# Reading a nanobody interface on a DUF4404 protein

The target is a DUF4404 family protein from Burkholderiales, possibly just one domain of it. The site is mostly helical, mixing nonpolar, polar and charged side chains.

Target sequence: MSQVDRLIEQHILESESHLRHIDELMDQARETSAPLHPALQARLSEIDQMRQAVADDLAGLRMDTGSGDPVQVRSTLQTLGAELEKALAAVMDTGRH

Starting nanobody: QVQLQESGGGLVQAGGSLRLSCAASGSSGIINFMGWYRQAPGKQREFVAISYSSLTLYAGSVKGRFTISRDNAKNTVYLQMNSLEPEDTAVYYCNVRYKGVDYWGQGTQVTVSA

Numbering runs sequentially along each chain rather than following an antibody scheme. Every structure and binding outcome here is computed, not measured.

Each variant carries substitutions in the nanobody and is compared with the current lead, initially the starting design. CDR1, CDR2 and CDR3 are the nanobody's binding loops.

## The CDR2 and CDR3 contacts

Does leucine 57 to threonine, with alanine 59 to tryptophan, make a stronger binder, a weaker one, or no change?

Result: Much weaker, by prediction. In CDR2, Leu57 rests against target Met50, while Ala59 only grazes the target. The variant cannot be placed reliably, perhaps because it loses nonpolar contact or adds too much bulk.

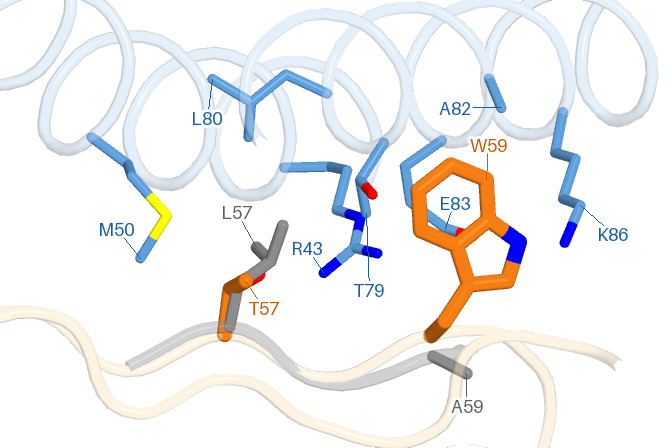
Leucine 57 to threonine and alanine 59 to tryptophan, overlaid on the earlier pose near target Arg43, Met50 and Glu83, with old side chains gray, new ones orange and target residues blue. These views use one predicted model apiece and draw its polar contacts as dashes; a bond that most other predictions lack is treated as absent in the text.

How does leucine 55 to aspartate, with tyrosine 98 to phenylalanine, stack up against the current lead?

Result: Far behind in predicted binding. Leu55 in CDR2 also meets target Met50, whereas Tyr98 in CDR3 is peripheral. No dependable pose emerges, and a charge beside methionine is a plausible cause.

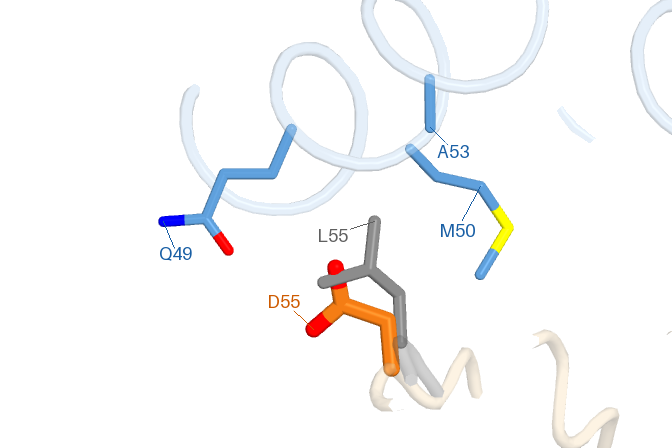
Leucine 55 to aspartate, overlaid on the earlier pose near target Gln49, Met50 and Ala53.

Does lysine 99 to glutamate damage the interface?

Result: No, binding is predicted to hold. This CDR3 position goes from a backbone hydrogen bond with target Asp69 to a glancing contact. Its charge seems to matter little, and the lead stays unchanged.

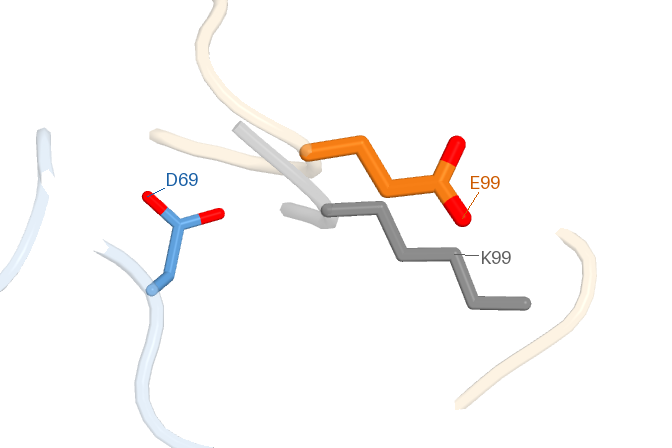
Lysine 99 to glutamate, beside target Asp69.

## Around target Gln72 and Met50

Stronger, weaker or unchanged: where does phenylalanine 33 to asparagine, with arginine 97 to lysine, belong?

Result: Much stronger in the model, and this becomes the current lead. Asn33 in CDR1 keeps the contact with target Gln72. Lys97 in CDR3 still lies against target Gln72 and Ser75, though a backbone hydrogen bond disappears. Binder Lys63 also leaves the vicinity of like-charged target Arg43. Smaller side chains may suit this polar patch, but this variant cannot divide the credit.

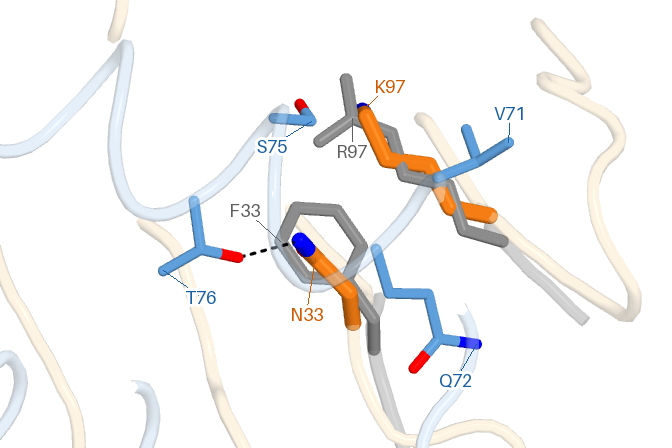
Phenylalanine 33 to asparagine and arginine 97 to lysine, near target Gln72, Ser75 and Thr76.

How does asparagine 33 to glutamine, with leucine 57 to isoleucine, compare with the current lead?

Result: Far behind, as computed. The original residues touch target Gln72 and Met50, respectively, and the variant's pose is uncertain. Both substitutions are conservative, so length or branching may matter.

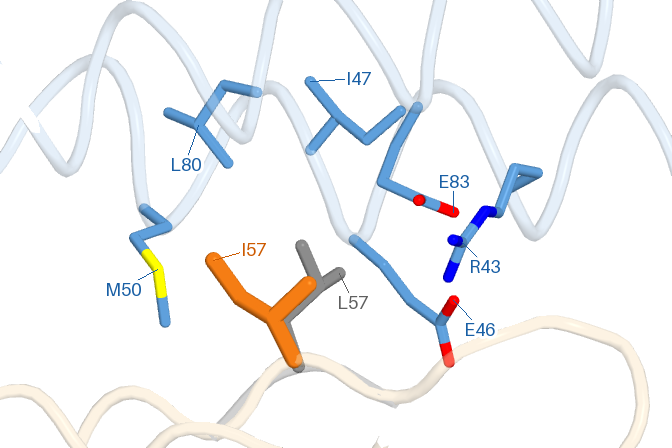
Leucine 57 to isoleucine, overlaid on the earlier pose near target Glu46, Ile47 and Met50.

Is the interface harmed by isoleucine 50 to tryptophan with leucine 57 to threonine?

Result: Yes, predicted binding suffers badly. Both CDR2 residues ordinarily press against target Met50. Enlarging one while making the other small and polar may spoil that fit, and no reliable pose is found.

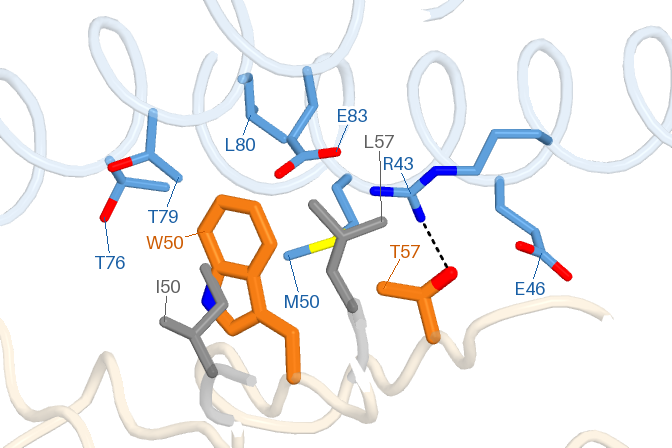
Isoleucine 50 to tryptophan and leucine 57 to threonine, near target Met50, Thr76 and Thr79.

Does asparagine 33 to glutamate, with leucine 55 to valine, strengthen binding, weaken it, or leave it alone?

Result: Predicted binding weakens. Glu33 trades contact with target Gln72 for a hydrogen bond to Thr76, and Val55 touches target Gln49 as well as Met50. These contacts do not explain the decline.

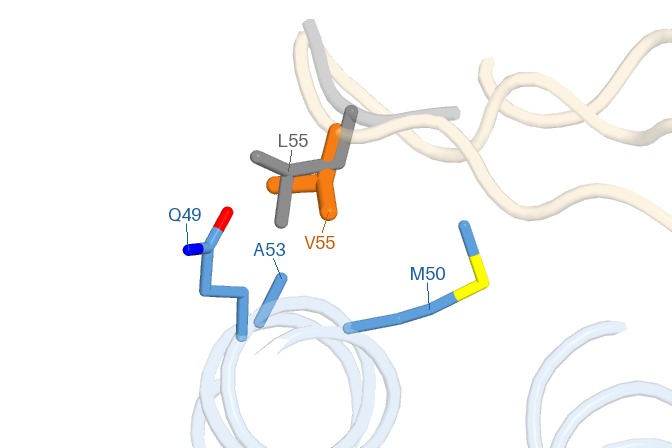
Leucine 55 to valine, near target Gln49, Met50 and Ala53.

## The target's Asp69 loop and neighboring helices

Where does lysine 99 to glutamate, with glycine 100 to lysine, stand against the current lead?

Result: Ahead in predicted binding, so both substitutions carry forward. Both CDR3 positions keep their backbone hydrogen bonds to target Asp69, and Lys100 adds contact with target Ile8 and Pro70. Glu99 alone was neutral in the starting design, so the added reach of Lys100 is the likelier contributor.

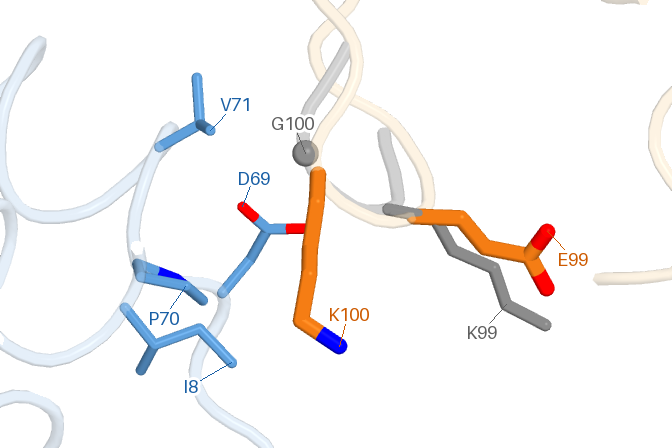
Lysine 99 to glutamate and glycine 100 to lysine, near target Ile8, Asp69 and Pro70.

Does tyrosine 52 to leucine, with leucine 55 to isoleucine, hurt the interface?

Result: Yes, severely, the model suggests. Tyr52 in CDR2 spans target Met50, Ala53, Val54, Gln72 and Thr76 and hydrogen-bonds to Asp57, while Leu55 covers target Gln49 and Met50. Leucine lacks tyrosine's ring and hydroxyl, which may be why no convincing pose remains.

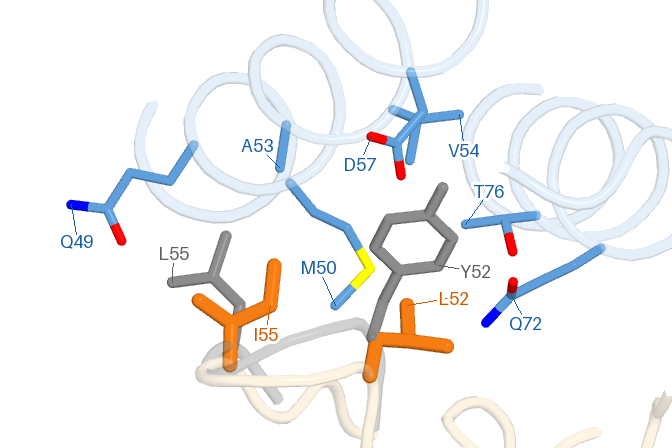
Tyrosine 52 to leucine and leucine 55 to isoleucine, overlaid on the earlier pose near target Met50, Asp57 and Gln72.

Which bin fits asparagine 32 to isoleucine with leucine 55 to proline: stronger, weaker or no change?

Result: Much weaker, by prediction. Position 32 in CDR1, previously without a stable partner, now touches target Gln72, and Pro55 retains leucine's partners. However, Lys97 loses target Val71 and Lys100 loses target Ile8. Either substitution might shift the loops.

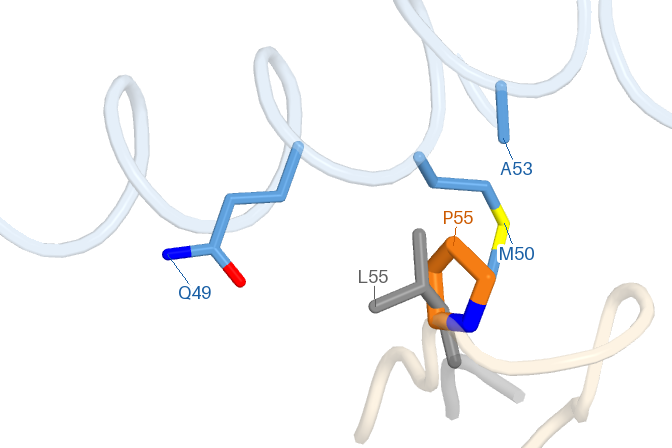
Leucine 55 to proline, near target Gln49, Met50 and Ala53.

How does isoleucine 50 to glutamine, with tyrosine 52 to leucine, measure up to the current lead?

Result: Far behind in the model, with no trustworthy pose. Both original residues meet target Met50, and adding polarity while removing the aromatic ring probably weakens that nonpolar cluster.

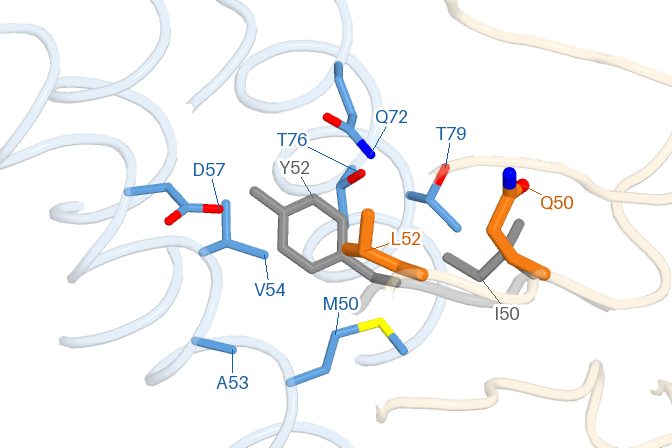
Isoleucine 50 to glutamine and tyrosine 52 to leucine, overlaid on the earlier pose near target Met50, Val54 and Asp57.

Would asparagine 32 to arginine, with leucine 57 to asparagine, damage the interface?

Result: Yes, binding is expected to suffer heavily, and the pose is unresolved. Asn32 has no lasting contact to lose, so suspicion falls on putting a polar amide where Leu57 meets target Met50.

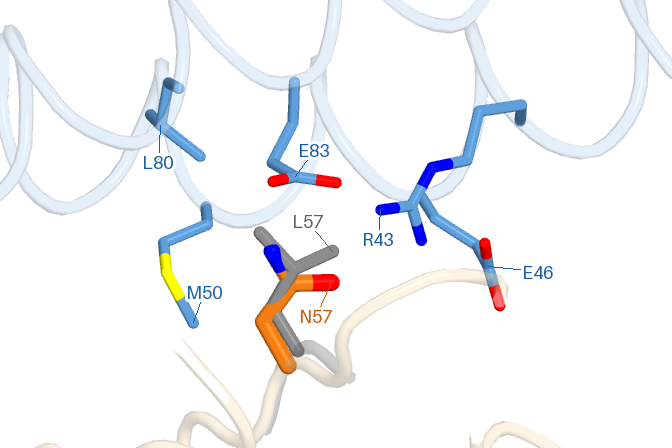
Leucine 57 to asparagine, overlaid on the earlier pose near target Arg43, Glu46 and Met50.

Is tyrosine 52 to methionine, with threonine 56 to isoleucine, stronger, weaker or the same?

Result: Much weaker, as modelled, with no settled pose. Thr56 in CDR2 only brushes target Met50. The likelier problem is that flexible methionine cannot reproduce tyrosine's flat surface or its bond to target Asp57.

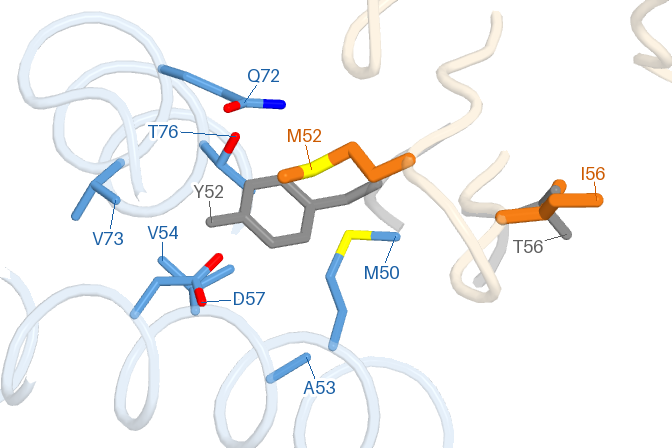
Tyrosine 52 to methionine and threonine 56 to isoleucine, overlaid on the earlier pose near target Met50, Asp57 and Gln72.

## The edges and center of the site

How does threonine 56 to serine, with tyrosine 98 to phenylalanine, fare against the current lead?

Result: Behind in predicted binding. Position 56 still skims target Met50, and position 98 shifts its faint contact from target Asp69 to Gln72. Asn33 and Lys97 even gain hydrogen bonds, so the contacts leave this loss unexplained.

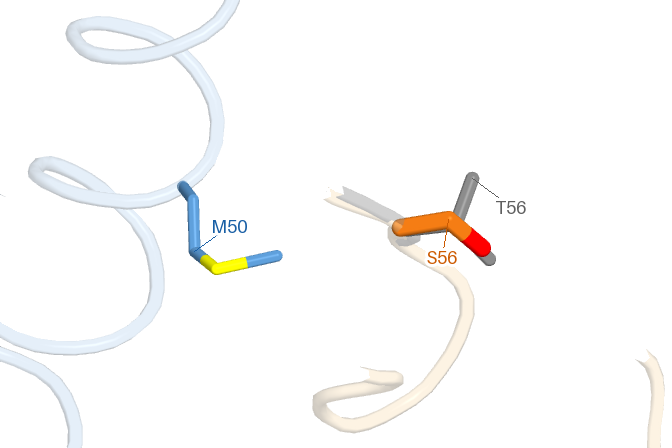
Threonine 56 to serine, beside target Met50.

Does lysine 97 to arginine impair the interface?

Result: Yes, predicted binding drops sharply. Arginine keeps target Gln72 and the hydrogen bond to Ser75 but loses Val71, while Lys100 loses target Ile8. The charge is unchanged, so arginine's broader tip may seat CDR3 less well. This single substitution supports a role for Lys97 in the earlier paired gain.

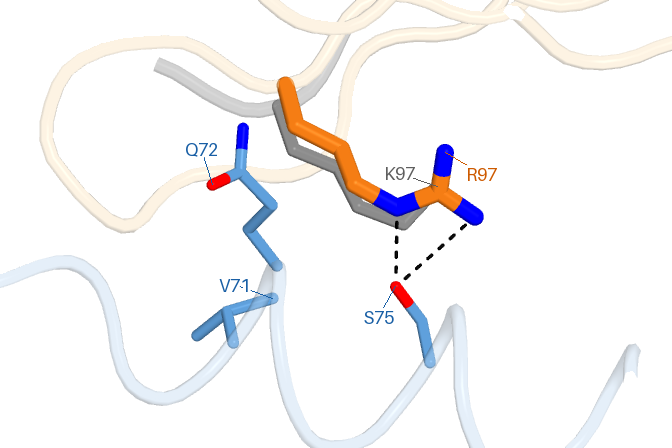
Lysine 97 to arginine, near target Val71, Gln72 and Ser75.

Would you class asparagine 32 to threonine, with tyrosine 52 to isoleucine, as stronger, weaker or unchanged?

Result: Much weaker by prediction, and the placement is uncertain. Asn32 has no regular partner, so losing Tyr52's broad contact and its bond to target Asp57 is the more plausible cause.

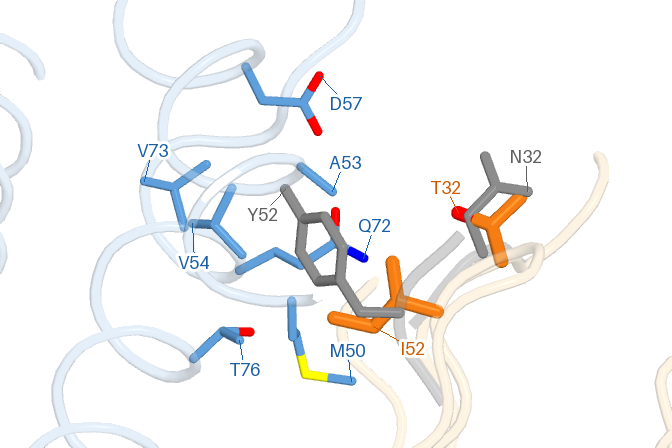
Asparagine 32 to threonine and tyrosine 52 to isoleucine, overlaid on the earlier pose near target Met50, Asp57 and Gln72.

How does tyrosine 58 to leucine stack up against the current lead?

Result: Ahead in predicted binding, and it becomes the lead. This CDR2 position bonds to target Arg43 through its backbone with either side chain. Binder Gly60 and Lys97 gain backbone hydrogen bonds to target Glu83 and Gln72, respectively, while Tyr52 loses some packing against target Ala53 and Asp57. The benefit appears indirect, perhaps from a small reseating of the nanobody.

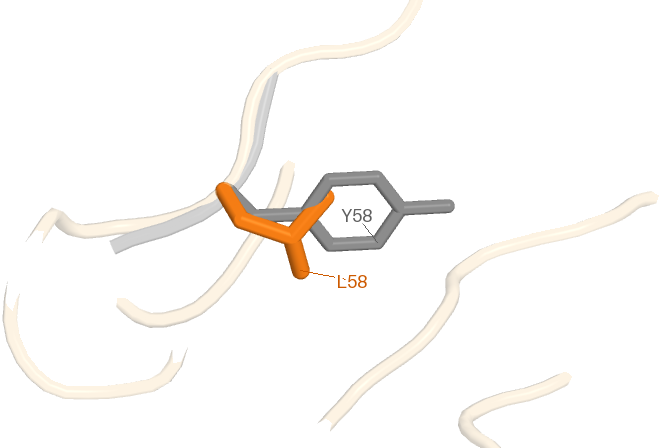
Tyrosine 58 to leucine, with no target residue close enough to be drawn.

Does leucine 57 to tryptophan damage the interface?

Result: Yes, predicted binding suffers greatly. Leucine touches target Glu46 and Met50. Tryptophan reaches target Arg43, Glu46, Ile47, Leu80 and Glu83 but leaves Met50, as does binder Ile50. Wider contact apparently cannot compensate for disturbing that cluster.

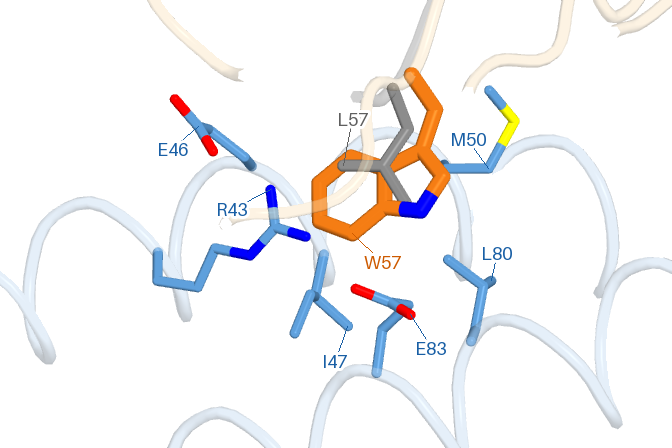
Leucine 57 to tryptophan, near target Arg43, Ile47, Met50 and Glu83.

## What this target wants

The best design carries Asn33, Leu58, Lys97, Glu99 and Lys100. It has a confidently modelled interface and is predicted to bind far better than the start.

Final nanobody: QVQLQESGGGLVQAGGSLRLSCAASGSSGIINNMGWYRQAPGKQREFVAISYSSLTLLAGSVKGRFTISRDNAKNTVYLQMNSLEPEDTAVYYCNVKYEKVDYWGQGTQVTVSA

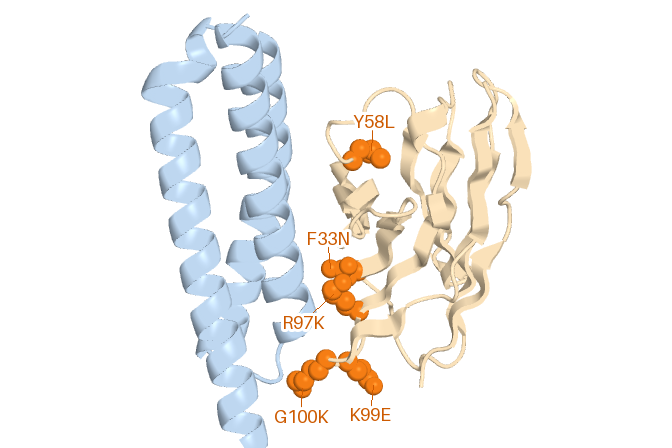
The final complex, with the target pale blue, the binder pale orange and side chains that differ from the start as orange spheres.

The predictions favor surrounding target Met50 with binder Ile50, Tyr52, Leu55 and Leu57, with the tyrosine also hydrogen-bonding to target Asp57. Every variant altering these positions loses ground, although only tryptophan at 57 is tested alone.

Around target Gln72, they favor a small amide at binder position 33 and lysine at 97. Binder positions 99 and 100 hold target Asp69 through backbone bonds, with Lys100 also resting on target Pro70. Leucine is preferred to tyrosine at 58. The framework contributes untested contacts: Phe47 against target Thr79 and Glu83, and Lys63 in a salt bridge with target Glu46.

The predictions argue against polar, oversized or reshaped side chains around target Met50, nonaromatic replacements for binder Tyr52, and arginine at 97.